A binder for this bacterial nucleotidyltransferase faces a surface of mixed chemistry. Greasy helical side chains lie beside a strand and loops whose backbone groups can accept or donate hydrogen bonds, with acidic and basic residues close by. Covering such a surface means burying hydrocarbon without leaving polar groups stripped of both water and a partner.

The target sequence is: MMAHSRAASKEEVLRILRESLPDLSRRYGVARCALYGSFSRGEPGPESDVDVLVELTRPLGLEFVDLVYDLEQRLGRRVEVITFDTLQSRLKHRRYREVAEDIERTLIDVKATAG

The starting design, a 94-residue minibinder, is: PSLEEVVYEMTDDPKLREKGLKLVRKIERLLEENGIEPESEARKLIQFLFNLPLEFYDKAIEQLEKSKDKNKEVFLEIVEDMKDFMKDVLAAMQ

In silico complex, binder last:
């Protein structure tokens, strides 16, 4: 029984995202990548999705689907992707603001260490 | 989450909830009628569109119009309908 392609911890997810970022940047224009949700808190369950926040240098349109599947293949788990623009929009909307603030507070930026 | 739950969470407006559910059913029917695997592709497509920022819809439409995919007209109808729904949802939030 082999499960070696499925990321199981915050540290594994962050390593995979960091190693993937140059390729994701080239293929999809990913300028910034961050982890949020249960993995960022160190509390993933066995069935947890990986929640990823991205900043894009260009609108993707249909390639957004390709980005999601690419991340799922690399991480061995289902992936939810939202953009920083979507997060900023949710911060302005009363219905979503509390959740969006929690995401902003708990995210772990993969690329911020370069700056 | 089910697609019905996604529609429910997007708006409190009962008229928009009903419109969204009808749209989901229409999309699933269109994909099925055109031989597009409805169980997995339809759900992924619909989930994708609910998560696609409204500003990316025009780029997606542009890409579909240039596409050589034999199903492009079906996808164009779906994307246009979803764009209109998402605009209604955004307008109702104000």
């Amino acid at each position: 029984m082999m499960a070696h392609s499925r990321a199981a911890s915050k540290e594994e997810v962050l390593r995979i995202l960091r190693e993937s970022l140059p390729d994701l940047s080239r293929r999809y224009g990913v300028a910034r990548c961050a982890l949020y949700g249960s993995f960022s808190r160190g509390e993933p369950g066995p069935e947890s999705d990986v929640d990823v926040l991205v900043e894009l240098t260009r609108p993707l349109g249909l390639e957004f689907v390709d980005l999601v599947y690419d991340l799922e293949q690399r991480l061995g788990r289902r992936v939810e992707v939202i953009t920083f623009d979507t997060l900023q929009s949710r911060l302005k909307h009363r219905r979503y603001r509390e959740v969006a603030e929690d995401i902003e507070r708990t995210l772990i930026d993969v690329k911020a260490t370069a700056g | 989450p089910s697609l019905e739950e996604v529609v429910y969470e997007m708006t409190d407006d009962p008229k928009l909830r009903e419109k969204g559910l009808k749209l989901v059913r229409k999309i699933e029917r269109l994909l099925e009628e055109n031989g597009i695997e409805p169980e997995s592709e339809a759900r992924k497509l619909i989930q994708f569109l609910f998560n696609l920022p409204l500003e990316f819809y025009d780029k997606a439409i542009e890409q579909l119009e240039k596409s050589k995919d034999k199903n492009k007209e079906v996808f164009l109808e779906i994307v246009e309908d979803m764009k209109d729904f998402m605009k209604d949802v955004l307008a109702a939030m104000q």

Every complex described here is a prediction, and every effect on binding is computed from those models rather than measured. Mutations always refer to the binder, and each step is compared with the running best, which is initially the starting design.

The first step is E9M/A60H/Q63I, with one mutation in binder helix 1 and two in helix 4. The starting design has no reliable placement on the target, so the old residues have no contacts to report. Predicted binding is weaker. The variant also lacks a dependable pose, and the loss cannot be assigned to any one mutation.

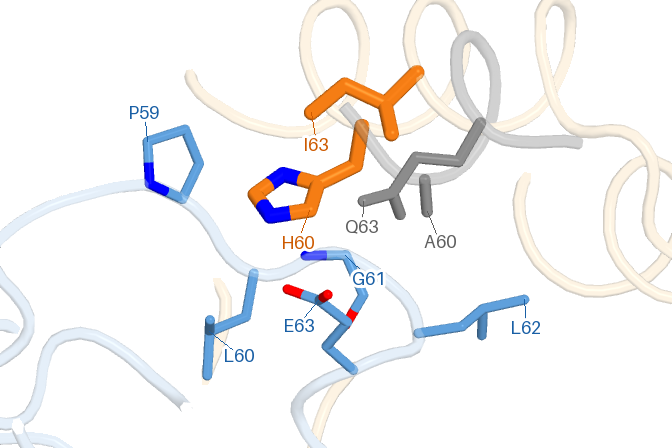
A60H/Q63I beside target residues Pro59 to Glu63, with old side chains in gray, new ones in orange and the target's residues in blue. Throughout, dashed lines are the polar contacts of just the one model drawn; the text goes by what most predictions agree on, which may be fewer bonds.

K44M replaces a lysine in binder helix 3, which has no established target partner, with an uncharged side chain of similar length. Predicted affinity decreases. The complex remains uncertain and offers no structural explanation.

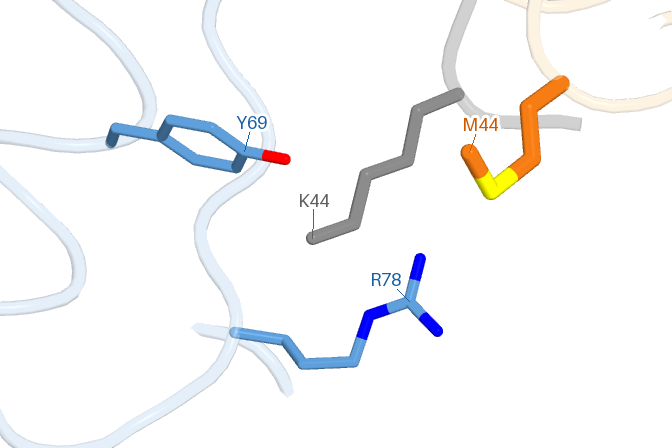
K44M with target Tyr69 and Arg78.

F56R/A60R/L64W puts two arginines and a tryptophan into binder helix 4, at positions whose contacts are undefined. The combination is expected to reduce affinity. These bulky side chains produce no credible docking, and their separate effects are unknown.

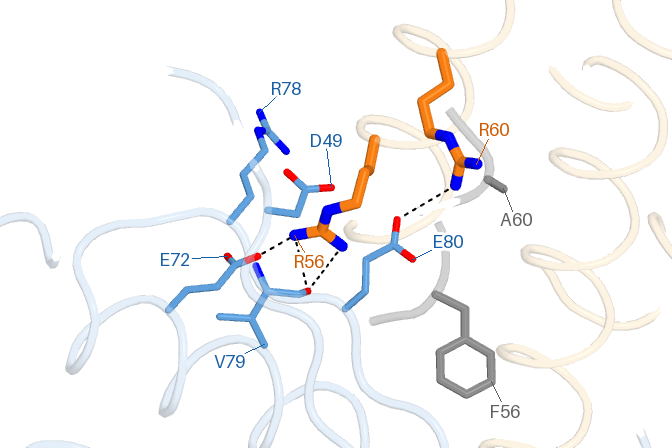
F56R/A60R near target Glu72, Arg78 and Glu80, with the old binder overlaid on the new pose.

K44D returns to the same helix 3 lysine, still without a known partner, and reverses its charge. Predicted binding is reduced, and the placement is again unreliable. Neither a neutral nor an acidic replacement improves on lysine in this background, though the models cannot say why.

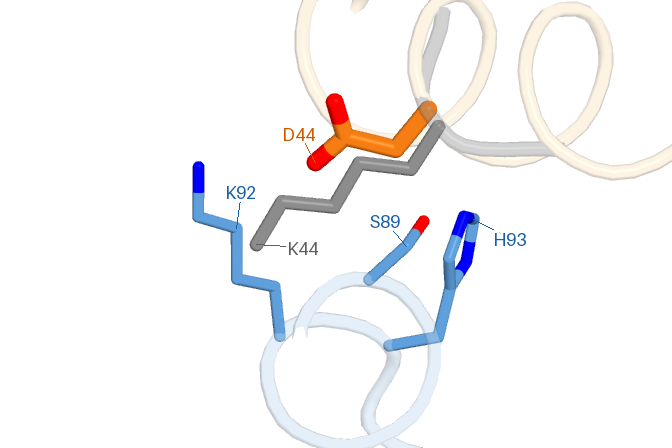
K44D near target Ser89, Lys92 and His93, with the old binder superimposed on the new pose.

F48W/K59L/Q63F enlarges an aromatic residue in binder helix 3 and makes two polar positions in helix 4 hydrophobic. None of the original residues has trustworthy contacts. The variant is inferior by the score. Adding this much hydrophobic surface is not enough to define a binding mode.

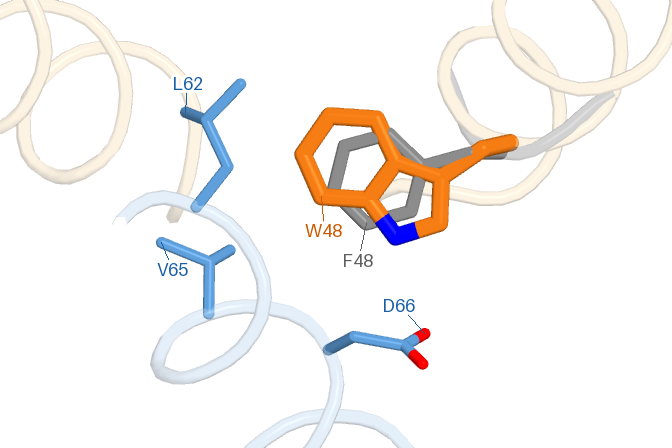
F48W with target Leu62, Val65 and Asp66, the old binder being placed on the new pose.

E9P swaps a glutamate in binder helix 1, with no assignable contact, for proline. Predicted binding is weaker, and no convincing pose emerges. Proline lacks the amide hydrogen that a helix normally uses and may disturb the fold, but there is no interface evidence for this. The starting design remains the running best.

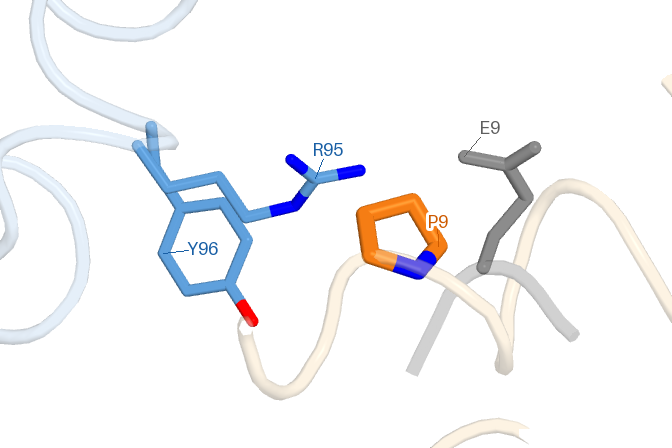
E9P near target Arg95 and Tyr96.

L52D/P53V/F56L alters two residues in the binder loop after helix 3 and one in helix 4, all without defined contacts so far. Predicted affinity increases greatly, and the variant becomes the running best.

The complex now has a confident pose. Binder Asp52 forms a salt bridge with target Arg90, rests against Thr86 and makes a backbone hydrogen bond to that threonine. Binder Leu56 packs against target Phe64, while Val53 only grazes the target's Thr83, Asp85 and Thr86. Pairing a carboxylate with arginine near a hydrophobic contact could fix the binder's orientation, and removing proline may let the loop adjust. Because the mutations arrive together, the credit belongs to the set.

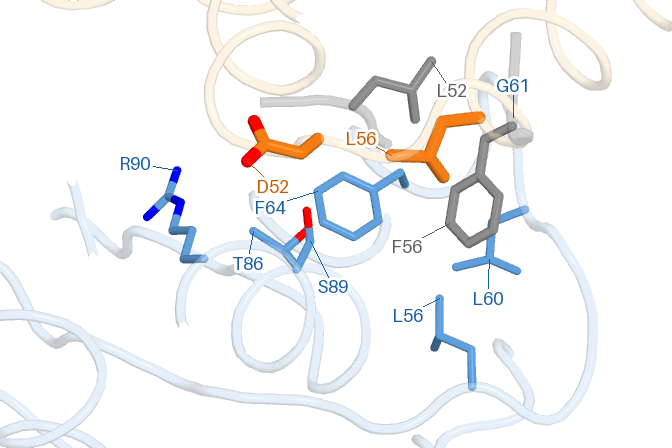
F56L and L52D with target residues including Phe64, Thr86, Ser89 and Arg90.

A92D places an acid in binder helix 5, where the alanine makes no persistent contact with the target. Predicted binding is improved, and the mutation is carried forward. Asp92 has no persistent partner either, so the contacts do not explain the gain. An indirect effect on charge or helix conformation is possible.

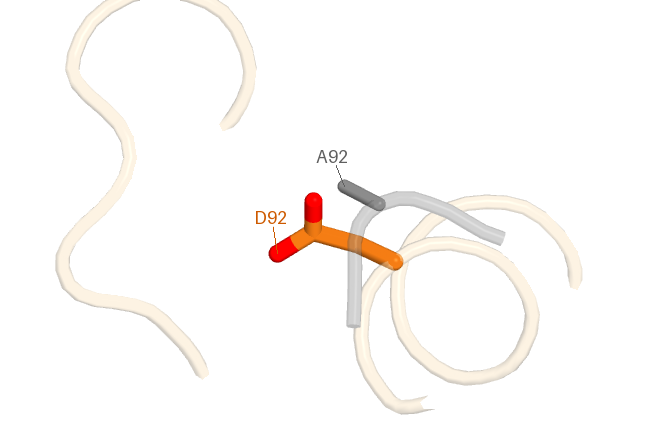
A92D, with no target residue near enough to be drawn.

N51M changes the binder loop residue just before Asp52. Asn51 lies against target Phe64 and Ile82, and hydrogen bonds to Thr86 and to the backbone of Val81 and Thr83. Predicted affinity decreases sharply.

Met51 holds no stable contact, and the pose shifts. Binder Arg43 loses its salt bridge with target Glu72, although it also moves away from the like charge of Arg78. Binder Asp12 stops packing against target Arg95, and a new contact between binder Leu45 and target Val65 does not compensate. The asparagine amide can both donate and accept hydrogen bonds, so it probably holds the binder in register with the target strand in a way that a nonpolar side chain cannot.

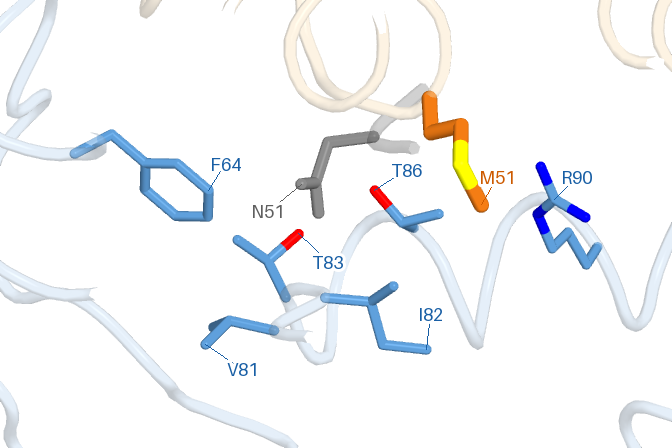
N51M with target Phe64, Val81, Ile82, Thr83, Thr86 and Arg90.

T11S removes a methyl group from a loop residue after binder helix 1 that only brushes target Arg95 and Tyr96. Predicted binding is much weaker. Ser11 has no lasting contact, and packing is lost elsewhere: binder Asp12 against target Arg95, Asn51 against Phe64, and Asp52 against Thr86. The threonine's own light contacts hardly account for so large a change, which may instead reflect an easily disturbed pose in this design.

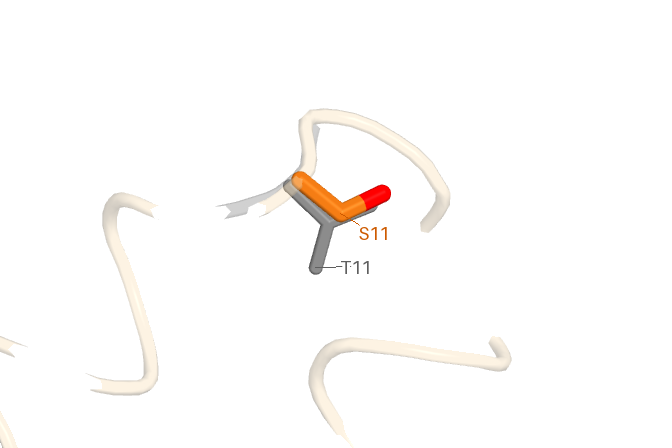
T11S with the old binder overlaid on the new pose and no target residue within drawing range.

Q47I changes a glutamine in binder helix 3 that sits against target Phe64 and Val68. The mutation is expected to enhance affinity, and it joins the running best.

Ile47 keeps those contacts and also reaches target Val65. Elsewhere, binder Arg43 gains packing against target Tyr69, while Asp52 gives up its contact with target Ser89. The likely reason for the gain is a better chemical match: this face of the target helix is nonpolar, and a branched hydrocarbon can cover it without the cost of burying an amide.

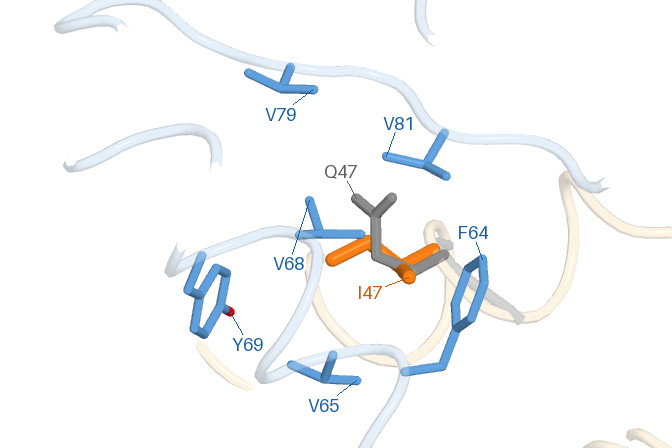
Q47I among target residues including Phe64, Val65, Val68 and Tyr69.

F50R acts at the end of binder helix 3, where the phenylalanine leans on target Glu80 and makes a backbone hydrogen bond to Arg90. Predicted binding is essentially unchanged, and Phe50 is retained. Arg50 preserves the backbone bond and forms a salt bridge with Glu80, and binder Leu56 gains contact with target Gly61. The ion pair seems to be worth about as much as the ring packing it replaces, perhaps because charged groups give up favorable hydration when they pair.

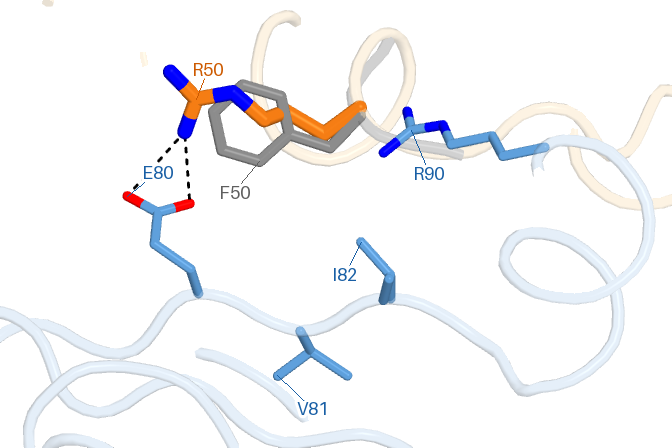
F50R with target Glu80, Val81, Ile82 and Arg90.

T11D/S40Q/F48N combines a loop mutation with two in binder helix 3. Thr11 lightly touches target Arg95 and Ser40 lightly touches target Tyr69, whereas Phe48 packs against the target's Gly61, Leu62 and Val65. Predicted affinity falls steeply, and the model no longer places the binder reliably. Replacing a well-packed aromatic ring with a small amide is a plausible cause, but the other two mutations could contribute.

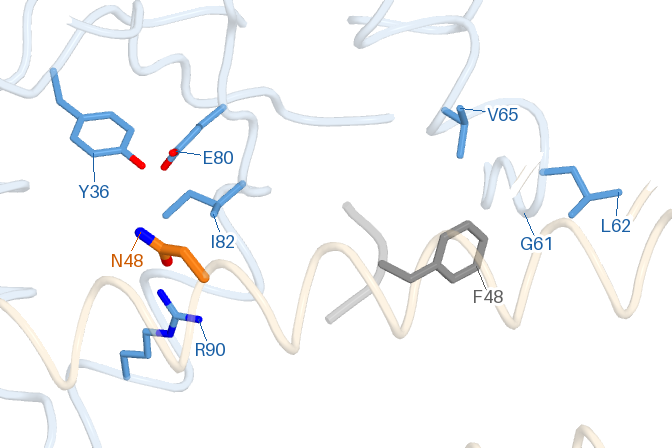
F48N with target residues including Gly61, Leu62 and Val65, the variant being overlaid on the earlier design's pose.

I47V shortens the helix 3 side chain that covers target Phe64, Val65 and Val68. Predicted binding is reduced, so isoleucine stays. Val47 reaches the same residues, and the list of partners therefore does not explain the difference. With one carbon fewer, valine probably fills the space less completely. Taken with the glutamine result, this suggests that both nonpolar character and volume matter here.

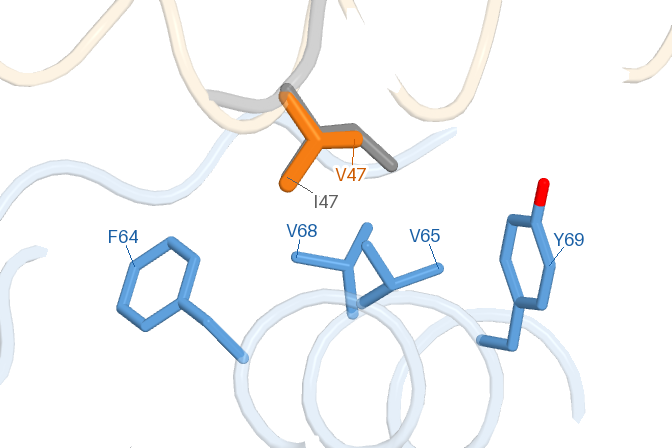
I47V facing target Phe64, Val65, Val68 and Tyr69.

K59Q neutralizes a lysine in binder helix 4 that lies along the target loop of Pro59, Leu60 and Gly61. The change is expected to reduce affinity considerably. The binder adopts a different pose, in which Gln59 packs against target Phe64 and Ile82 and hydrogen bonds to Thr86. These are partners of binder Asn51 in the running best, so they signal a displaced interface. Lysine's long aliphatic stem may suit the target loop, although a role for its charge cannot be excluded.

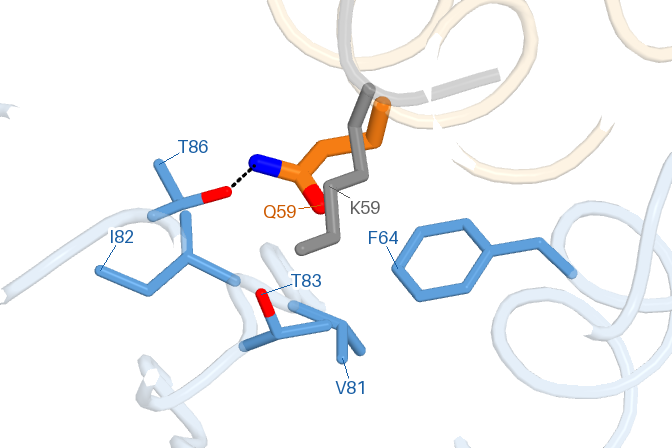
K59Q with target Phe64, Val81, Ile82, Thr83 and Thr86, the old binder being superimposed on the new pose.

T11S is now tried on the design carrying Ile47, where the loop threonine just grazes target Arg95. Predicted affinity is about the same, and Thr11 is kept. Ser11 makes the same faint contact. The contrast with the earlier test argues against an essential role for the methyl group. The interface with Ile47 may be more tolerant, or the earlier drop may reflect variability in the prediction.

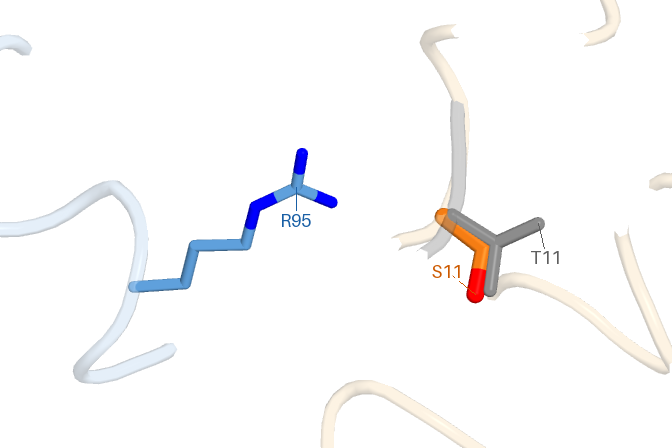
T11S beside target Arg95.

Q63I, previously part of a combination, is tested alone. Gln63, in binder helix 4, packs against target Leu62 and hydrogen bonds to the backbone of Leu60 and Leu62. Predicted binding is far weaker, and the variant has no dependable pose. Isoleucine could in principle pack against leucine, but its side chain cannot satisfy those backbone groups, which probably explains the loss. Both earlier combinations with a hydrophobic residue here also had weaker predicted binding, though they do not isolate the position.

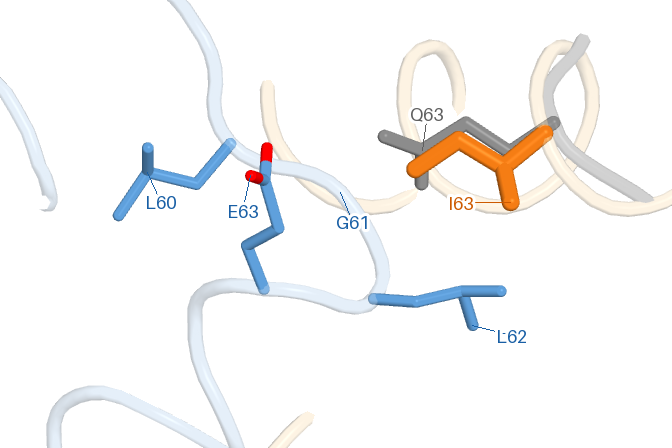
Q63I by target Leu60, Gly61, Leu62 and Glu63, with the variant placed on the earlier design's pose.

N51L offers a side chain close to asparagine in shape at the binder loop position that touches target Phe64 and Ile82 and hydrogen bonds to Val81, Thr83 and Thr86. Predicted affinity decreases greatly.

Leu51 makes no sustained contact, and the pose moves. Binder Arg43 loses its hydrogen bond to the backbone of target Val79, Phe50 leaves target Glu80, and Asp52 loses its backbone bond to target Thr86. Since both leucine and methionine dislodge the binder, the amide's hydrogen bonding appears to matter more than its shape.

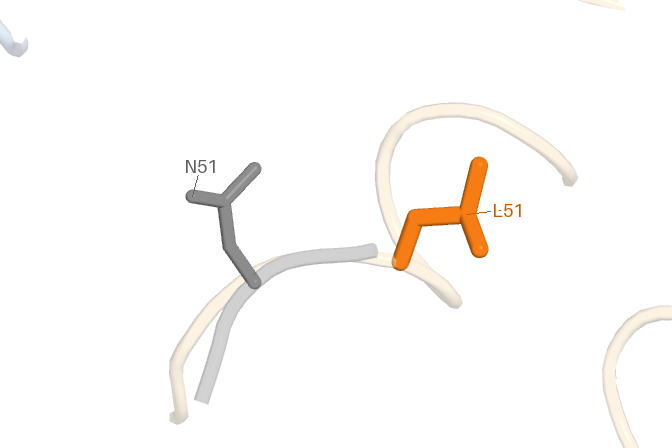
N51L with the old binder overlaid on the new pose and no target residue close enough to show.

The best design overall carries Q47I/L52D/P53V/F56L/A92D. It has a confidently modelled interface and far stronger predicted binding than the start. Its sequence is: PSLEEVVYEMTDDPKLREKGLKLVRKIERLLEENGIEPESEARKLIIFLFNDVLELYDKAIEQLEKSKDKNKEVFLEIVEDMKDFMKDVLADMQ

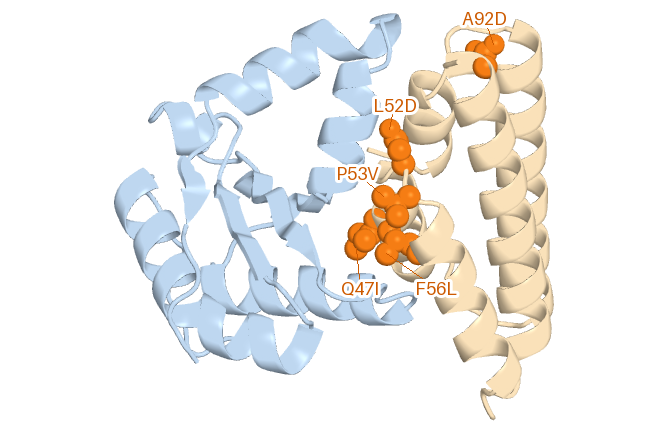
The whole final complex, with the target in pale blue, the binder in pale orange and side chains that differ from the start as orange spheres.

The predictions favor a hydrophobic core over target Leu62, Phe64, Val65 and Val68. At binder position 47, isoleucine is preferred to either glutamine or valine. Phe48 and Leu56 extend that core, although neither is tested alone.

Beside the core, the models favor amides that meet the target's backbone: binder Asn51 at the strand containing Val81 and Thr83, and Gln63 at Leu60 and Leu62. Lysine is preferred to glutamine at binder position 59, along the target loop. Binder Asp52 pairs with target Arg90 and belongs to the set of mutations that establishes the pose. Further modelled salt bridges join binder Arg43 to target Glu72 and binder Asp12 to target Arg95, but their individual value is untested.

Binder position 50 accepts phenylalanine or arginine, position 11 tolerates serine in the design with Ile47, and Asp92 is favored for reasons the contacts do not reveal. The predictions argue against shrinking Ile47 and, above all, against replacing the amides at 51 and 63 with hydrophobic side chains, even though nonpolar target residues lie right beside them.